# Fitting a minibinder to a beta-hydroxyacyl-ACP dehydratase

How can a small helical protein cover a greasy surface without stranding the polar groups scattered across it? This site on beta-hydroxyacyl-ACP dehydratase, a fatty acid synthesis enzyme from Bdellovibrionota, mixes aliphatic and aromatic side chains with charges and exposed backbone. Burying the former is favorable, but the latter need partners when they lose their water.

Target: MINPQKIFTFTPGATSWKVPKDLPYFEGHFPDNPILPAVAILDMIQQYLIHQDPSLKGSFLTIKSAKFTEIVRPEDTLTINVNFDSASKFWTVNVQNQNEVVVCKTVLQII

Starting binder, 66 residues: SKEEEFKELLERLRKLYEKYGPISRILGKAVKRAEKILEEAESGEVDEEELEEIIALAKAVLEHDN

Predicted structure:
Amino acid sequence: MINPQKIFTFTPGATSWKVPKDLPYFEGHFPDNPILPAVAILDMIQQYLIHQDPSLKGSFLTIKSAKFTEIVRPEDTLTINVNFDSASKFWTVNVQNQNEVVVCKTVLQII
Amino acid sequence: SKEEEFKELLERLRKLYEKYGPISRILGKAVKRAEKILEEAESGEVDEEELEEIIALAKAVLEHDN
Repeated sequence: MINPQKIFTFTPGATSWKVPKDLPYFEGHFPDNPILPAVAILDMIQQYLIHQDPSLKGSFLTIKSAKFTEIVRPEDTLTINVNFDSASKFWTVNVQNQNEVVVCKTVLQII
Repeated sequence: SKEEEFKELLERLRKLYEKYGPISRILGKAVKRAEKILEEAESGEVDEEELEEIIALAKAVLEHDN
């Protein structure tokens, strides 16, 4: 099984991720037209949160809502903006591409 | 009906899981959650808010990936 930590790597202090050309998510998605699927964007967000707070590793993060508004391709740079509400225990995540176009908005909760 | 819509979405999630399950923990958790909700619905014990939530999530994921 492929370890998500090997796919979605972040240097210390990084708030962005450049989409590699050779991810397994692109296999058959789509021939001559590689597009990063929604599940990969969500997996990236989870790994980003764990990178920011390693105590979340192994925690059950539930996705409360998600909206995908822009296609993501190899070599796009995704910037992740996170706000945590300590009262509700919700993370609100906004992902933008290199042109500052919103790619994804999602709300997560730890259970 | 909402239950029929959910069963259709769950079947599509299962197919997506066949493709990405080995590499996507989020998808694996989503399918597991949806399977539990189906069991609760068949027993008449479903939480309607939880059902609506998983339906909306499944639609968002499947529409983007298709």

All structures and binding effects here come from a prediction model, not from laboratory experiments. Each mutant carries one binder mutation and is compared with the template, the best design so far.

## 1. P22E

Q: What happens to predicted binding if we go with P22E?

A: It gets far weaker. The binder's loop residue P22 only grazes target I2, and the glutamate mutant cannot be placed reliably. A charge may be unwelcome beside this nonpolar patch, but without a dependable structure that remains a guess.

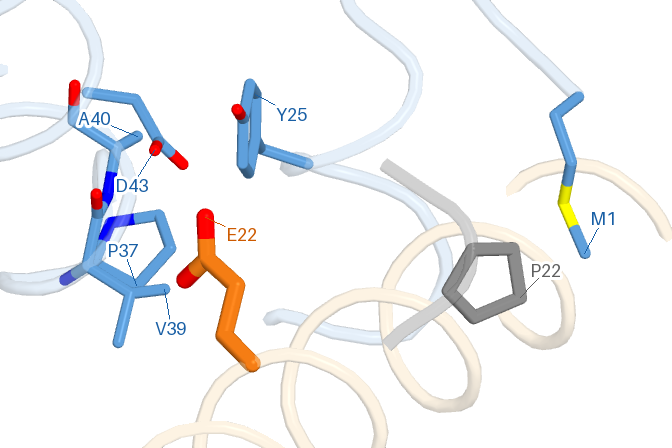
P22E laid onto the earlier design's pose near target M1, Y25 and D43, with the old side chain gray, the new one orange and target residues blue. Each close-up shows one of several predicted models, with close polar atoms joined by dashes; the text goes by what most predictions agree on, which may be fewer bonds.

## 2. E53D

Q: Would E53D be a predicted gain or loss for binding?

A: Neither one, so the template stays. In binder helix 3, E53 forms a salt bridge with target K64. The shorter aspartate preserves it and also touches target T62. Binder E49 pairs with that lysine too, while binder I26 loses target I63, so the changes may cancel.

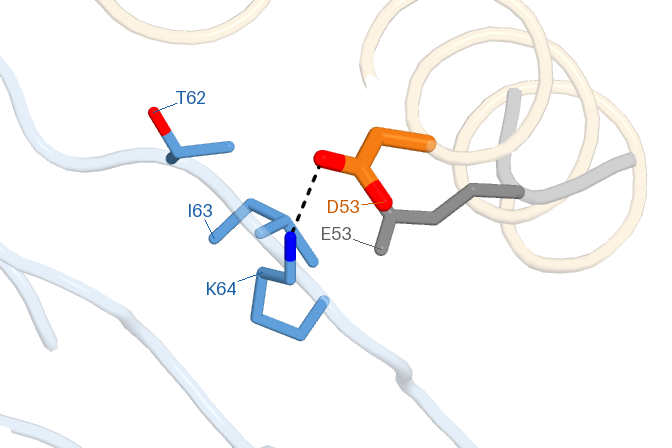
E53D with target T62, I63 and K64.

## 3. I26V

Q: How does I26V fare against the target, compared with the template?

A: It is predicted to fare better, and becomes the template. Near the start of binder helix 2, both residues rest against target L42, D43, Q46 and I63 and make a backbone hydrogen bond to D43. The contacts do not explain the gain, though valine, one carbon smaller, may fit more comfortably.

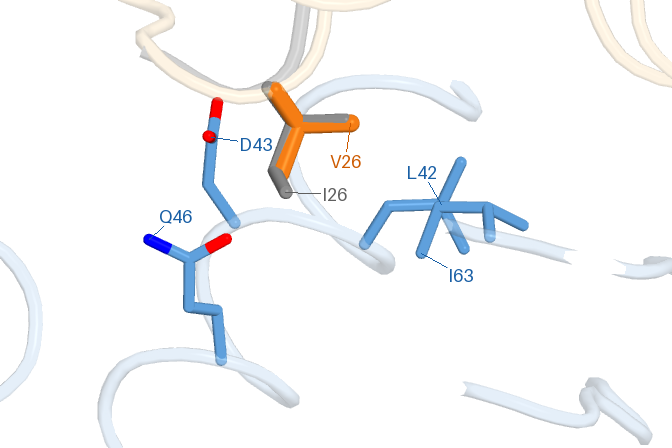
I26V with target L42, D43, Q46 and I63.

## 4. E53D

Q: On the V26 template, does E53D make a better or a worse binder?

A: A worse one, by prediction. Aspartate again keeps the salt bridge to target K64 and adds T62, but now binder R33 loses its hydrogen bond to the backbone of target I63. That may account for the difference: even a conservative mutation depends on its surroundings.

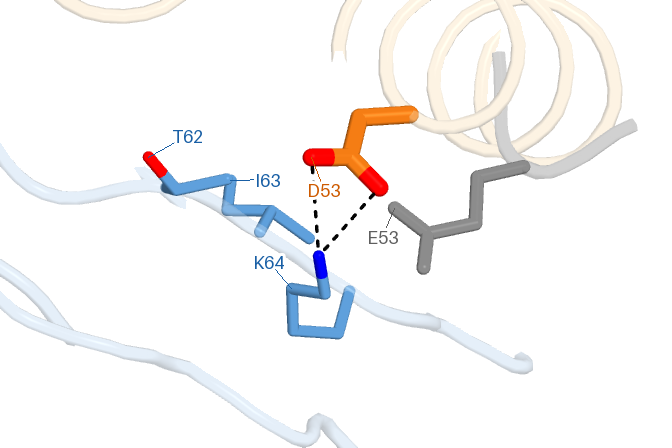
E53D beside target T62, I63 and K64.

## 5. V61I

Q: What does V61I do to modelled binding?

A: It improves it, and the mutation is carried forward. In binder helix 3, V61 only brushes target A38, V39, L42 and F68. Isoleucine settles against V39 and L42, suggesting that its extra carbon fills a hydrophobic gap. Binder P22 also gains a backbone hydrogen bond with target I2.

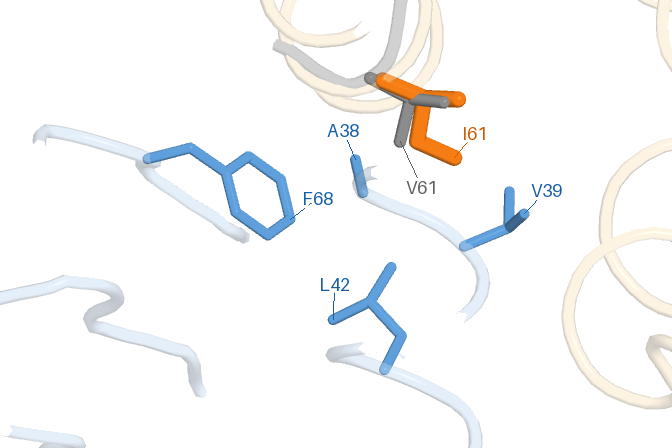
V61I with target A38, V39, L42 and F68.

## 6. L16Y

Q: Is L16Y expected to be a gain or a loss for binding?

A: A loss. L16, in binder helix 1, scarcely reaches target V39, whereas tyrosine makes firm contact. The added contact cannot explain the decline; perhaps the bulky ring sits poorly among the binder's own helices.

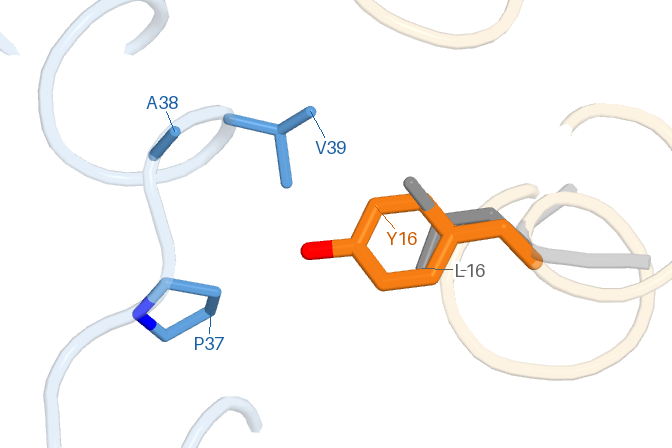
L16Y with target P37, A38 and V39.

## 7. I61T

Q: How does I61T compare with the template?

A: It fares far worse in the prediction. Threonine touches target A38 but gives up isoleucine's hold on V39 and L42, and binder R33 loses target T62 and I63. Threonine is about the size of the original valine, so its hydroxyl, placed in greasy surroundings, probably adds to the cost of shrinking.

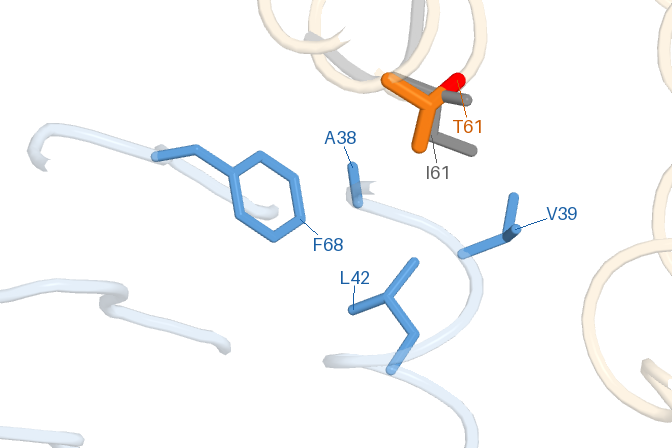
I61T with target A38, V39, L42 and F68.

## 8. K29R

Q: Can you assess whether K29R makes this a better or a worse binder?

A: Neither; predicted binding stays comparable, and lysine remains. In this template, K29 of binder helix 2 only skims target Q46 and S59, and arginine finds no lasting partner. The swap preserves charge and apparently has little to disturb.

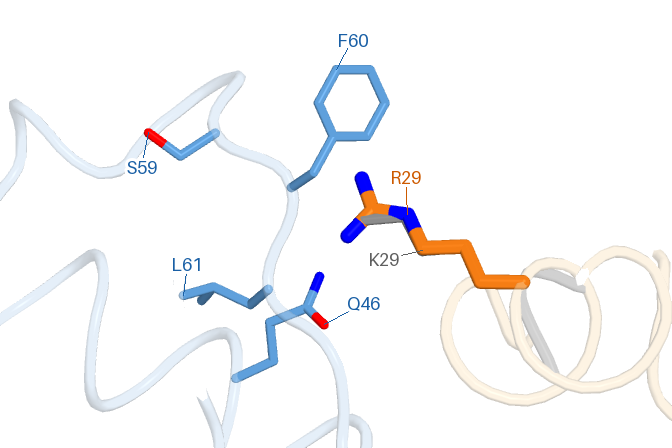
K29R with target Q46, S59, F60 and L61.

## 9. P22W

Q: What happens to computed binding with P22W?

A: It improves, giving a new template. The binder loop trades proline's backbone hydrogen bond with target I2 for tryptophan's packing against target M1 and P24. A broad ring plausibly suits these nonpolar residues better than glutamate's charge. Neighbors shift too: binder I23 moves from target I2 to I7, and binder R25 engages target F60 and the S59 backbone.

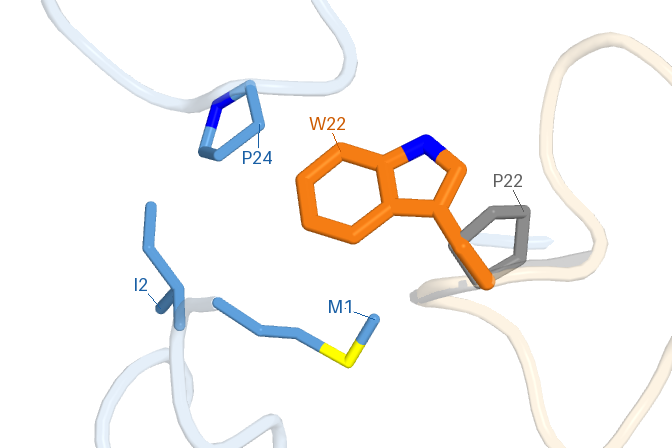
P22W with target M1, I2 and P24.

## 10. D65E

Q: Would D65E bring a gain or a loss in predicted binding?

A: Neither, and aspartate stays. At the end of binder helix 3, both acids lie against target P37 and hydrogen-bond to the A38 backbone. The longer glutamate adds a hydrogen bond to target H29, perhaps offset by binder R25 losing its bond to target S59.

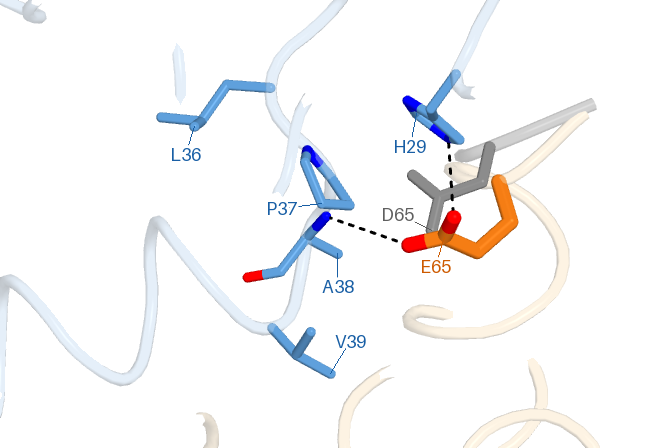
D65E with target H29, L36, P37, A38 and V39.

## 11. A56V

Q: How does the A56V mutant fare relative to the template?

A: It is predicted to fare worse. Neither residue at this helix 3 position has a stable target contact, yet binder R25 and V26 both lose target F60, and R25 loses S59. Valine is bulkier and less suited to helices than alanine, so it may disturb the binder's shape.

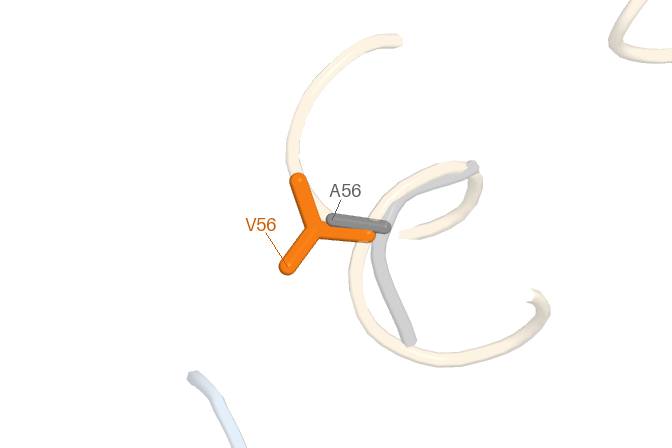
A56V, with no target residue close enough to be drawn.

## 12. H64G

Q: Does H64G turn this into a better or a worse binder?

A: A worse binder, according to the model. H64, late in binder helix 3, lays its ring against target A38 and F68, which glycine can hardly reach. Binder I61 also loses target V39. Removing the ring probably leaves a gap, and glycine's flexibility may loosen the helix.

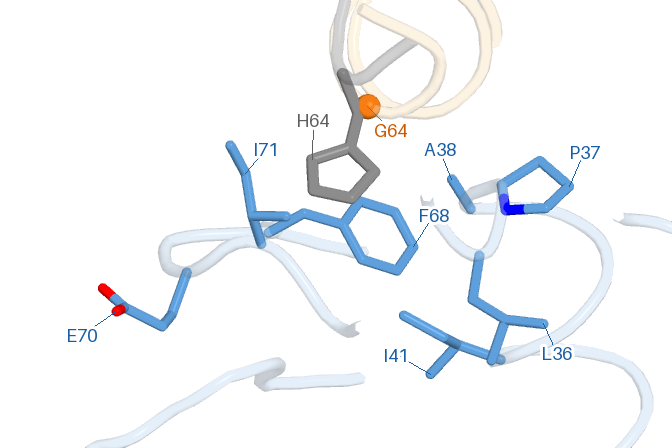
H64G with target P37, A38, F68 and their neighbors.

## 13. E49K

Q: If we go with E49K, what happens to predicted binding?

A: Nothing really; it is roughly unchanged, and the template stands. Neither side chain at this helix 3 position holds on to the target, which may be why charge reversal is tolerated. Binder E53 stops packing against target K64 but keeps the salt bridge.

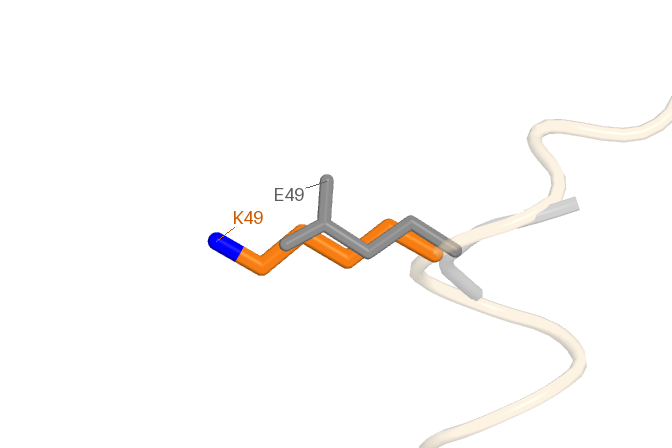
E49K, with no target residue near enough to be shown.

## 14. L16Y

Q: With W22 in place, is L16Y a gain or a loss for binding?

A: A predicted loss again. Tyrosine firms up leucine's faint contact with target V39, but binder R25 and V26 lose target F60, and R25 also loses S59. The larger side chain may reach V39 at the expense of the fit elsewhere.

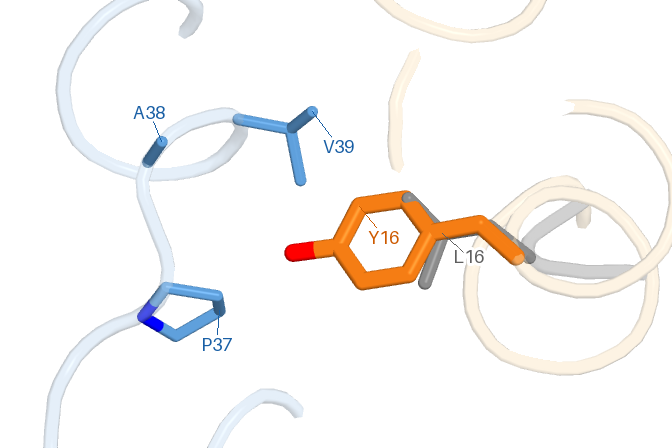
L16Y beside target P37, A38 and V39.

## 15. A60V

Q: Briefly, how does A60V fare against the target?

A: Far worse than the template, in the model. Alanine in binder helix 3 sits against target F68, while valine meets target S65 and A66 instead. Binder R25 and V26 also part from target F60. The space seems too tight for a branched side chain, which likely displaces the binder.

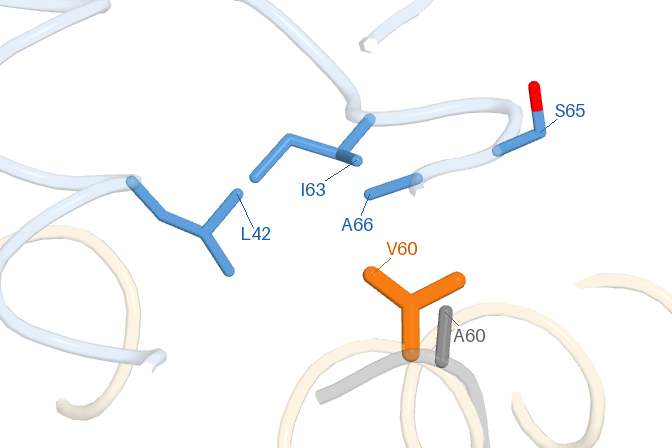
A60V with target L42, I63, S65 and A66, the old binder laid onto the new pose.

## 16. S24V

Q: Would you judge S24V to give a better or a worse binder?

A: A far worse one, as predicted. S24, in the binder loop before helix 2, touches target V39 and hydrogen-bonds to target D43. Valine contacts target Y25 and D43 but has no hydroxyl, probably leaving the carboxylate covered and short of a partner. Binder Y20 also loses its hydrogen bond to the target Y25 backbone.

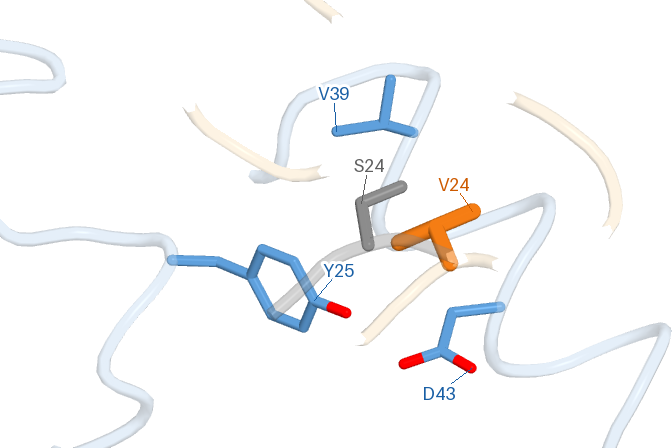
S24V with target Y25, V39 and D43.

## What the target wants

The best design carries P22W/I26V/V61I. It has a confidently modelled interface and is predicted to bind far better than the starting binder.

Final binder: SKEEEFKELLERLRKLYEKYGWISRVLGKAVKRAEKILEEAESGEVDEEELEEIIALAKAILEHDN

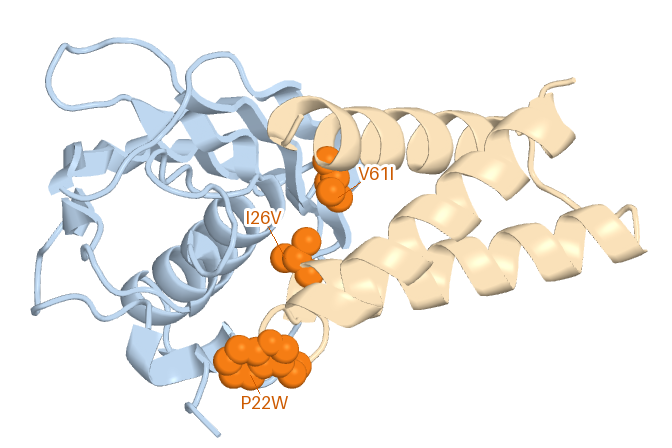
The final complex, with the target pale blue, the binder pale orange and side chains that differ from the start as orange spheres.

The predictions favor nonpolar side chains sized to their spaces: binder V26 against target L42 and I63, binder I61 against target V39 and L42, and small binder A60 against target F68. Rings suit the edges, with binder W22 on target M1 and P24, and binder H64 on target A38 and F68.

They also favor keeping binder S24's hydroxyl on target D43, which the backbones of binder R25 and V26 also bond. An acid at binder position 53 pairs with target K64, with glutamate the safer choice. Binder Y20, R33 and D65 hydrogen-bond to the target backbone, though Y20 and R33 are never mutated here.

On the binder, the tested swaps at 29, 49 and 65 make little predicted difference. The predictions argue against an acid at 22, a polar residue at 61, losing the hydroxyl at 24 or the ring at 64, and added bulk at 16, 56 or 60.